Researcher: The target is large ribosomal subunit protein uL6.

Target sequence: MSRIGKRPVPVPAGVTVTVAGSAVTVKGPKGELQRTLPADIGVAVEGSEVVVTRPSDEARHRALHGLSRTLVANMVEGVSKGFQRALEIQGVGYKAEVQGGGLRLALGFSHPVQYPAPAGIKFTVDNNVLVKIEGCDKELVGQVAAELRSLRPPEPYKGKGIRYQGEQVRRKAGKTGAK

Starting minibinder: DDEDLYEFYYRLFEFFRRRFREGKKINEERLDMFIDMMKDSDSPYIQKLRREFKELKRLYKERQ

The two are predicted to dock like this:
């Protein structure tokens, strides 16, 4: 009972989960992921579900258990549905385009820069300003989005920079705000 | 030229350093990729920054 504290992870049709010791491999229509879970955490495929267990109720095991269940769930979702983040580029002269599977970025550095796509990441760009980042690995998609935004975070006066789609950017009044 | 790219790599370094300080996960393959991109630079400033990336990776691995 206490070793199975979290709900099992459902495995949808088209997704295969393979467990070898602490190594978990998840394959689906969008790709394949592999992760090694903490050694203390048990993982088993039971029918169309993945069951994640802990050896005790101590706080460390509860934390690792929850983390591990979330990691497996994200892998299953990633290879089945995929994850996406979108970025908006604002500012005169700022733009992006897909080149060689990565991005060629004009962001006010002295030259355009090539930002390589990690394995498992696909970029698409609409109108040179809407960058879509897709992949099976939720953490990697999020990290790539955050990396790109960090190159030119939105500035508070004109909003120039890279923001998450739908991100509210606080704007400060200009020097002559009466206009 | 390599001096012109220093700001690009520096902003990436600051991103990873902030994540490290905040206890957030860092994708080590991303660190490796940027370290590799800088390997042939003739700029002593970029090479110093490359060494800082490597040290950040080392500290991150120790925390894991």
């Amino acid at each position: 009972m206490s070793r199975i504290g979290k709900r099992p992870v459902p495995v949808p049709a088209g997704v295969t989960v393979t467990v070898a010791g602490s190594a978990v491999t998840v394959k689906g229509p969008k790709g394949e992921l592999q992760r090694t879970l903490p050694a203390d955490i048990g993982v088993a495929v039971e029918g169309s579900e993945v069951v994640v267990t802990r050896p005790s109720d101590e706080a460390r095991h509860r934390a690792l258990h929850g983390l591990s269940r979330t990691l497996v769930a994200n892998m299953v979702e990633g290879v089945s549905k995929g994850f996406q983040r979108a970025l908006e580029i604002q500012g005169v002269g700022y733009k992006a385009e897909v080149q060689g599977g990565g991005l060629r970025l004009a962001l006010g550095f002295s030259h355009p820069v090539q930002y390589p796509a990690p394995a498992g990441i696909k970029f698409t760009v609409d109108n040179n300003v809407l960058v879509k980042i897709e992949g099976c690995d939720k953490e990697l998609v999020g990290q790539v989005a955050a990396e790109l935004r960090s190159l030119r975070p939105p500035e508070p006066y004109k909003g120039k920079g890279i923001r998450y789609q739908g991100e509210q950017v606080r704007r400060k009044a200009g020097k002559t705000g009466a206009k | 030229d390599d001096e012109d790219l220093y700001e690009f790599y520096y902003r990436l370094f600051e991103f990873f350093r902030r994540r490290f300080r905040e206890g957030k996960k860092i994708n080590e393959e991303r660190l490796d990729m940027f370290i590799d991109m800088m390997k042939d630079s003739d700029s002593p400033y970029i090479q110093k920054l490359r060494r800082e990336f490597k040290e950040l990776k080392r500290l991150y691995k120790e925390r894991q």

Modeller: Every structure and binding outcome here is a prediction, with no measurement behind it.

Researcher: The first trial makes Glu7Asp and Phe16Met in the binder's first helix. Glu7 touches the target's Phe109 and forms a salt bridge with its Arg152; Phe16 rests on its Glu147. Is predicted binding lost?

Modeller: Yes, it declines sharply. Asp7 keeps both contacts, but Met16 only grazes the target, so the missing ring may matter. The starting design remains the parent sequence, which changes only when a variant beats it.

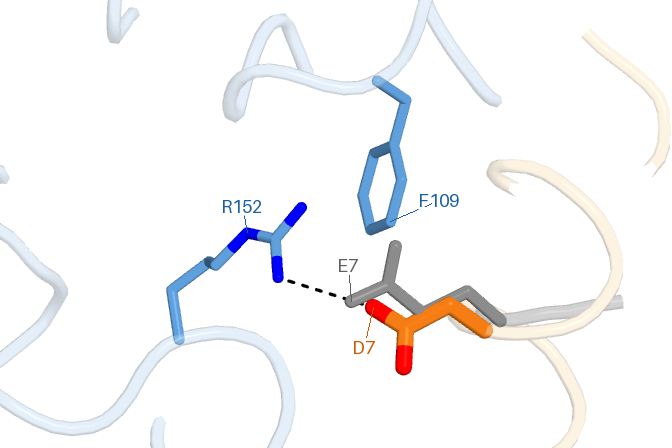
Glu7Asp beside the target's Phe109 and Arg152, with the old side chain gray, the new orange and target residues blue. Dashes in these pictures mark polar contacts in a single prediction; a bond that most other predictions lack is treated as absent in the text.

Researcher: Characterise the predicted effect of Phe16Leu with Arg19Leu. Phe16 lies on the target's Glu147, while Arg19 has no stable contact.

Modeller: Unfavourable: binding suffers. Leu19 makes no lasting contact either, and Leu16 merely brushes the target's Gln143 and Glu147, again suggesting that a smaller side chain cannot cover this spot.

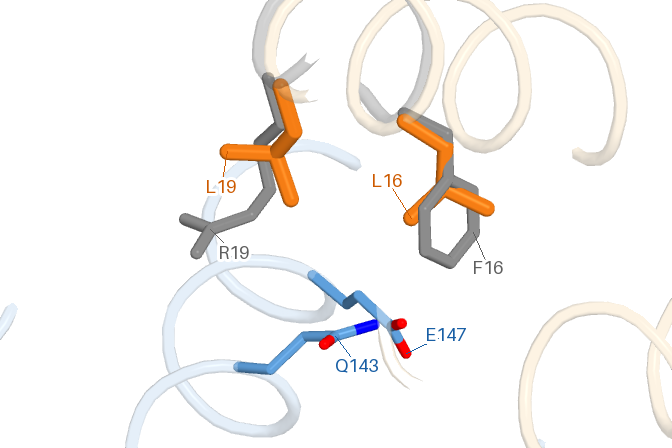
Phe16Leu and Arg19Leu, with the target's Gln143 and Glu147.

Researcher: Phe15 spans the target's helical Gln143, Ala146, Glu147 and Ser150, and the loop residue Lys25 pairs with its Glu139. With Phe15Val and Lys25Ile, which way would modelled binding move?

Modeller: Downward, most likely. Val15 reaches only Ala146 and Glu147. Ile25 finds the target's Leu67 and Leu71 but gives up the salt bridge. Either loss could be responsible.

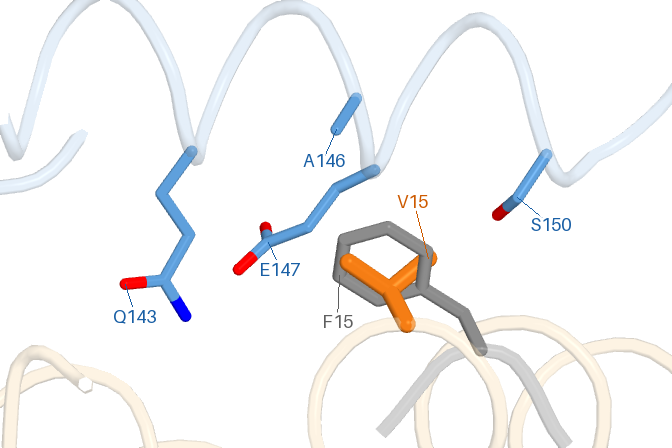
Phe15Val against the target's Gln143, Ala146, Glu147 and Ser150.

Researcher: Arg11 touches the target's Leu151, Asn27's backbone hydrogen-bonds to its Gln143, and Phe34, in the binder's second helix, meets its Tyr115. Would Arg11Tyr, Asn27His and Phe34Tyr bind better or worse?

Modeller: Worse than the parent sequence, as predicted. Tyr11 keeps Leu151, His27 trades its hydrogen bond for packing, and Tyr34 leaves Tyr115 to bond with the target's Glu147. Losing the aromatic pairing may contribute.

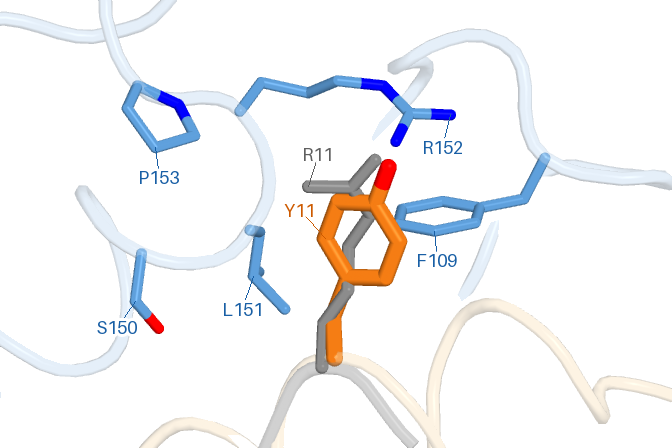
Arg11Tyr amid the target's Phe109, Ser150, Leu151, Arg152 and Pro153.

Researcher: Phe8 sits among the target's Phe109, Val113 and Leu151, and Met33 covers its Pro116 and Pro118. Weaker or stronger with Phe8Met and Met33Ile?

Modeller: Weaker, in the prediction. Met8 loses Val113 and Ile33 loses Pro118, so both hydrophobic patches seem less well covered.

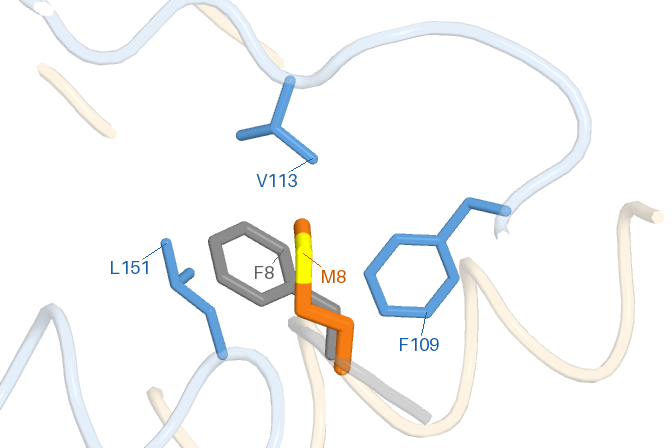
Phe8Met near the target's Phe109, Val113 and Leu151, with the old binder laid onto the new pose.

Researcher: Are Leu5Ala, Arg17Lys and Met37Leu bad news for predicted binding? Leu5 touches the target's Val113, Met37 its Pro116, and Arg17 nothing consistently.

Modeller: Yes, bad news. Ala5 and Lys17 have no stable contact, and Leu37 hardly reaches Pro116. Shorter hydrophobic side chains probably leave gaps.

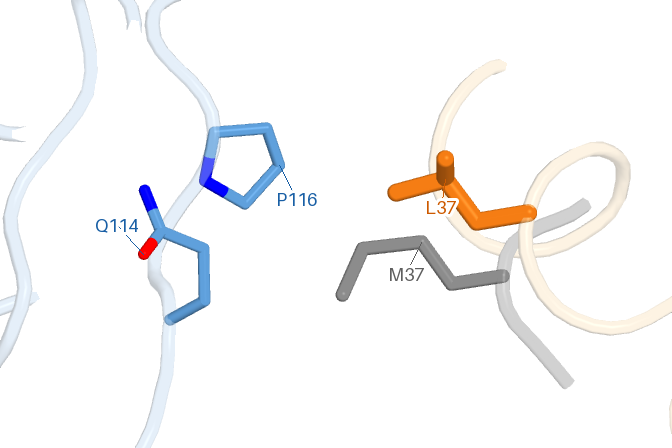
Met37Leu beside the target's Gln114 and Pro116.

Researcher: Is predicted binding lost with Phe8Tyr and Glu62Ala? Phe8 contacts the target's Phe109, Val113 and Leu151; Glu62, in the third helix, has no lasting contact.

Modeller: No, it's gained, and this becomes the parent sequence. Tyr8 keeps all three contacts and hydrogen-bonds to the backbone of the target's Gln114. That plausibly helps, though Ala62, still off the interface, is not tested separately. The binder's Lys25 loses its salt bridge.

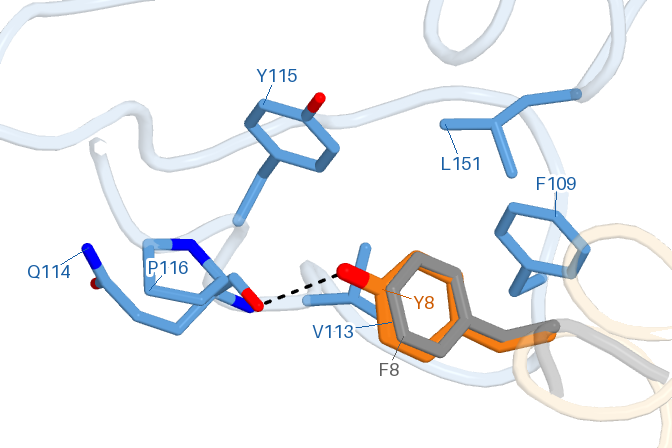
Phe8Tyr with the target's Phe109, Val113 to Pro116, and Leu151.

Researcher: Asp4 hydrogen-bonds to the target's loop residues Ser110 and His111, and Glu7 pairs with its Arg152. Characterise the predicted effect of Asp4Asn with Glu7Ser.

Modeller: Neutral: binding is essentially unaltered, and the parent sequence stays. Asn4 still bonds to Ser110, while Ser7 touches the target's Phe109 without a salt bridge. These exposed charges appear dispensable.

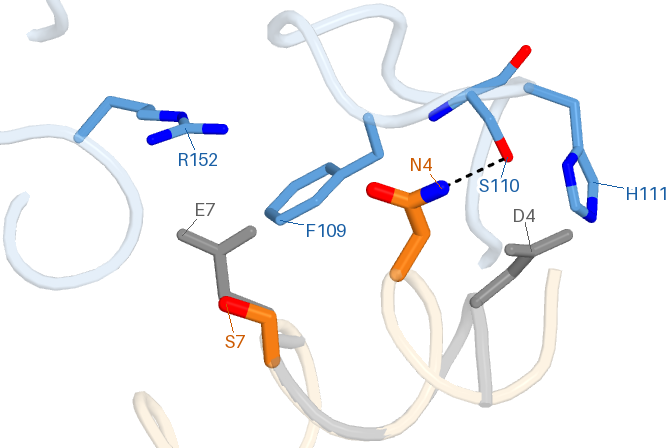
Asp4Asn and Glu7Ser near the target's Phe109, Ser110, His111 and Arg152.

Researcher: Phe16 lies on the target's Glu147, and Phe34 on its Tyr115 and Pro116. Where would Phe16Val with Phe34Trp take modelled binding?

Modeller: Far downward, most likely. No reliable bound arrangement emerges, so contacts cannot explain it. Valine may leave a gap, or tryptophan may crowd the interface.

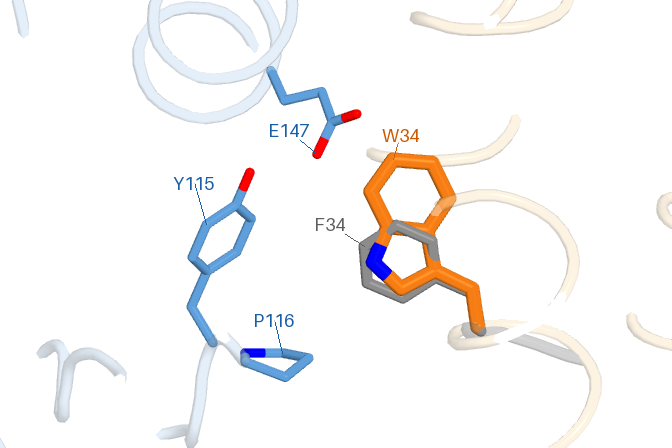
Phe34Trp near the target's Tyr115, Pro116 and Glu147, with the variant laid onto the earlier pose.

Researcher: Asp4 holds the target's Ser110 and His111, and Met37 its Pro116. Would Asp4Gln with Met37Glu bind better or worse?

Modeller: Much worse, by prediction. The binder shifts, Gln4 loses contact, and Glu37 pairs with the target's Arg152 instead. The binder's Tyr8 also loses its hydrogen bond. A charge probably suits the proline surface poorly.

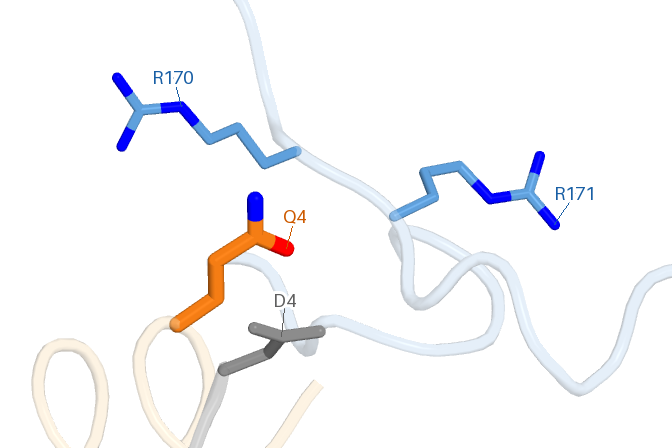
Asp4Gln and the target's Arg170 and Arg171, with the old binder laid onto the new pose.

Researcher: Tyr8 touches the target's Phe109, Val113 and Leu151 and bonds to its Gln114; Phe15 covers its helix from Gln143 to Ser150. Weaker or stronger with Tyr8Met and Phe15Tyr?

Modeller: Predicted to be much weaker. Met8 again misses Val113 and cannot make the hydrogen bond, while Tyr15 retains only Gln143. Both sites thin out, so the blame is hard to divide.

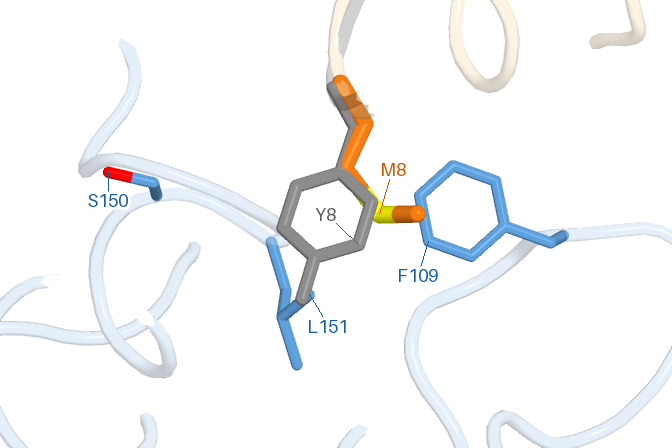
Tyr8Met near the target's Phe109, Ser150 and Leu151, with the old binder laid onto the new pose.

Researcher: Are Asp4Gly and Lys25Arg bad news for predicted binding? Asp4 bonds to the target's Ser110 and His111, and Lys25 sits near its like-charged Arg35.

Modeller: No, good news, and both enter the parent sequence. Gly4 scarcely touches the target, but Arg25, though still near Arg35, packs against its Glu139 and restores that salt bridge. The backbone of the binder's Asp1 also bonds to His111. These gains may outweigh Asp4's lost bonds.

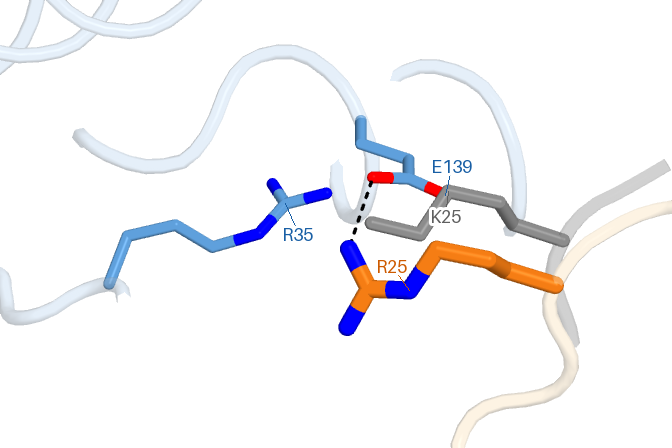
Lys25Arg with the target's Arg35 and Glu139.

Researcher: Phe15 and Phe16 lie on the target's helix around Glu147. Arg30 pairs with that glutamate, hydrogen-bonds to the target's Tyr115 and Pro116 backbone, and touches its Pro118. Is predicted binding lost with Phe15Met, Phe16Tyr and Arg30Lys?

Modeller: Yes, it declines steeply, and the binder shifts. Met15 loses contact and Tyr16 only skims Glu147. Lys30 keeps the salt bridge but neither hydrogen bond, suggesting that charge alone cannot replace arginine's branched head, although all three substitutions could contribute.

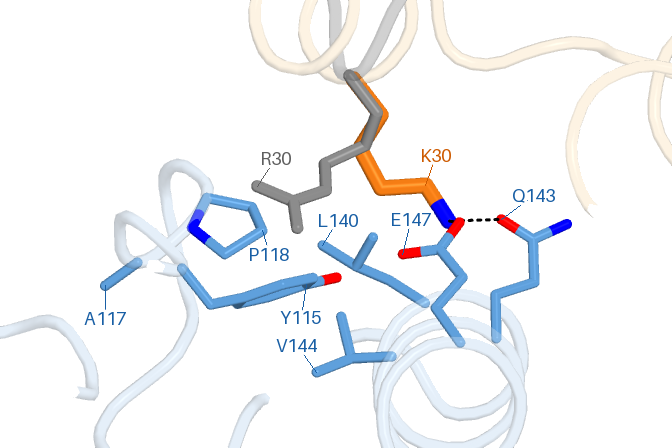
Arg30Lys among the target's Tyr115, Pro118, Gln143, Glu147 and neighbours.

Researcher: Characterise the predicted effect of Tyr8His with Ile26Gly. Tyr8 occupies the target's Phe109, Val113 and Leu151 patch, while Ile26 just brushes its Gln143.

Modeller: Strongly unfavourable: the binder docks differently. His8 leaves the patch to bond with the target's Ser150, and Gly26 has no stable contact. Histidine may be too polar here, and glycine may loosen the binder's loop.

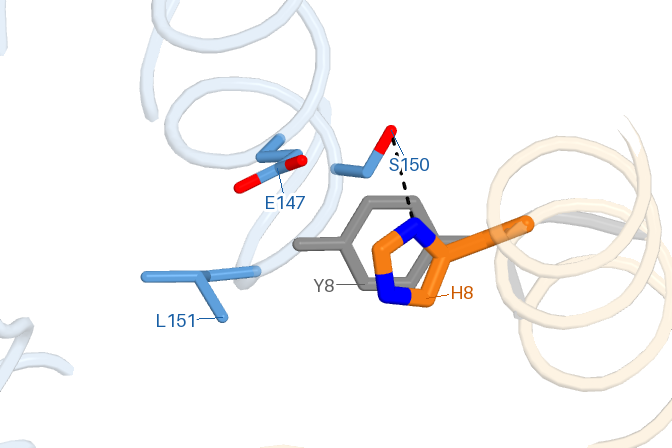
Tyr8His near the target's Glu147, Ser150 and Leu151, with the old binder laid onto the new pose.

Researcher: Glu7 contacts the target's Phe109 and Arg152, Tyr8 its hydrophobic patch and Gln114, and Met33 its Pro116 and Pro118. Which way would Glu7Ile, Tyr8Leu and Met33Phe move modelled binding?

Modeller: Upward, most likely, and all three join the parent sequence. The binder shifts: Ile7 covers the target's Phe109, His111 and Val113, Leu8 its Val113 and Tyr115, and Phe33 both prolines. Hydrophobic packing seems to repay the lost salt bridge and hydrogen bond, though no single substitution can be credited.

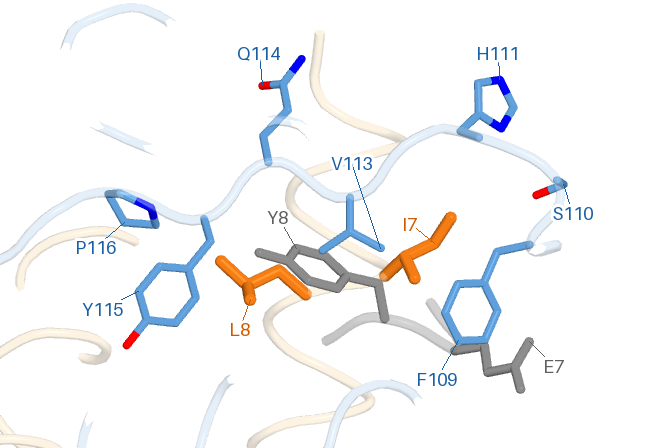
Tyr8Leu and Glu7Ile along the target's Phe109 to His111 and Val113 to Pro116.

Researcher: Phe15 now touches the target's Ala146, Glu147 and Ser150, and Arg25 only grazes its Glu139. Would Phe15Tyr with Arg25Lys bind better or worse?

Modeller: Neither; the prediction is about the same, so the parent sequence stands. Tyr15 keeps Ala146 and Ser150, and Lys25 forms a salt bridge with Glu139. Tyrosine seems tolerable here, hinting that its earlier setback owed something to Met8.

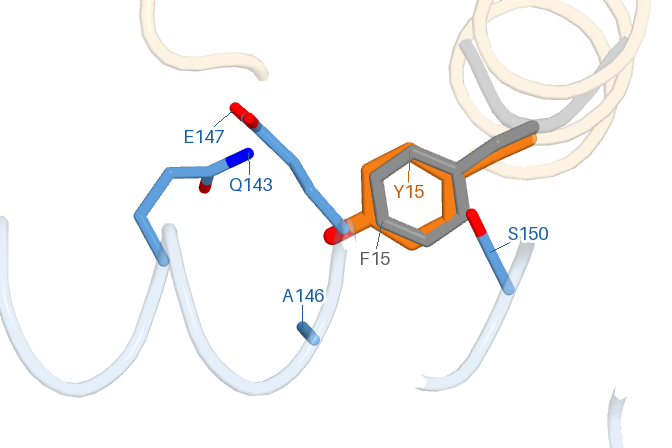
Phe15Tyr against the target's Gln143, Ala146, Glu147 and Ser150.

Researcher: Gly4 skims the target's His111 to Val113, Leu12 touches its Glu147 and Leu151, and Phe33 its two prolines. Weaker or stronger with Gly4Ile, Leu12Tyr and Phe33Met?

Modeller: Much weaker in the prediction, with no dependable docking to interpret. Methionine serves at position 33 in earlier designs, so crowding at 4 or 12 is the likelier guess.

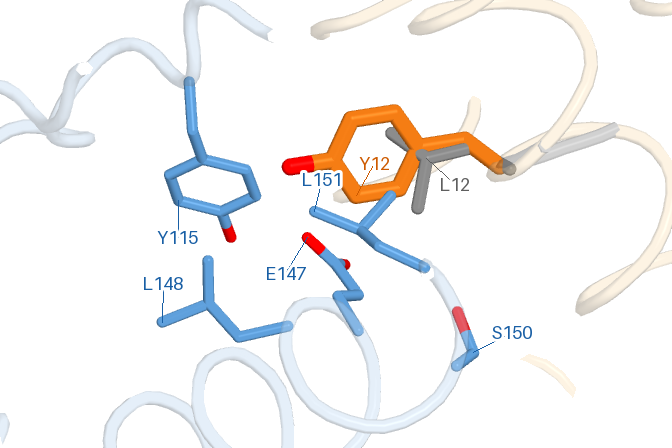
Leu12Tyr near the target's Tyr115, Glu147 and Leu151, with the variant laid onto the earlier pose.

Researcher: Are Glu3Leu and Arg30His bad news for predicted binding? Glu3 touches the target's His111, and Arg30 links its Tyr115 and Glu147.

Modeller: Yes, very bad news. No convincing complex forms, leaving the cause uncertain, but histidine is shorter, mostly uncharged and unlikely to reproduce arginine's link.

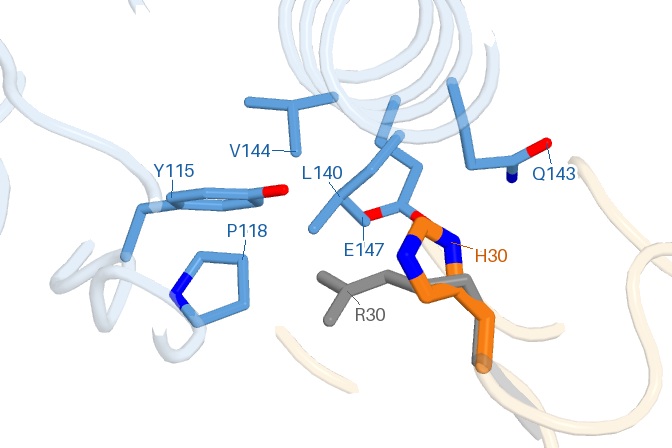
Arg30His near the target's Tyr115, Pro118, Gln143 and Glu147, with the variant laid onto the earlier pose.

Researcher: Which design is best overall?

Modeller: The current parent sequence, carrying Asp4Gly, Glu7Ile, Phe8Leu, Lys25Arg, Met33Phe and Glu62Ala. It is predicted to bind far better than the start, with a confidently modelled interface.

Final sequence: DDEGLYILYYRLFEFFRRRFREGKRINEERLDFFIDMMKDSDSPYIQKLRREFKELKRLYKARQ

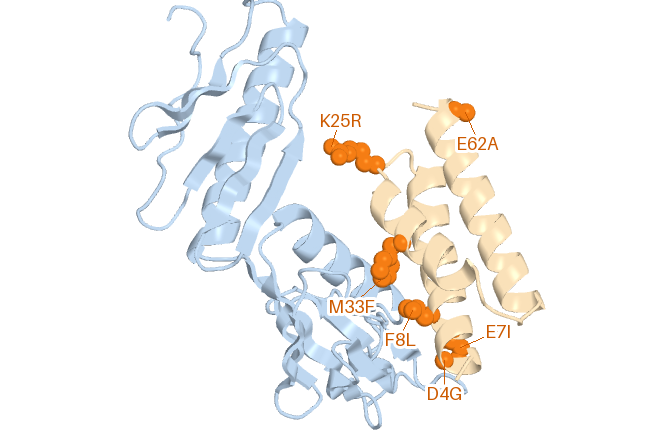
The final complex, with the target pale blue, the binder pale orange and side chains that differ from the start as orange spheres.

Researcher: What does this target want from a binder?

Modeller: The predictions favour hydrophobic coverage around a central arginine. Binder Ile7 and Leu8 cover the target's Phe109, Val113 and Tyr115; tyrosine also suits position 8 in the earlier arrangement. Binder Arg11 and Leu12 meet the target's Leu151, and an aromatic ring at 15 lies along that helix. Binder Phe33 and Met37 cover the target's prolines, while Arg30 ties its Tyr115 to its Glu147. Positions 16 and 34 fare best as phenylalanine, and 25 as arginine or lysine, near the target's Glu139.

Acidic residues at binder positions 4 and 7 appear optional. The predictions discourage methionine or histidine at 8, bulk at 4 or 12, nonaromatic residues at 15, a charge at 37 and replacing Arg30, though each warning rests on substitutions made in combination.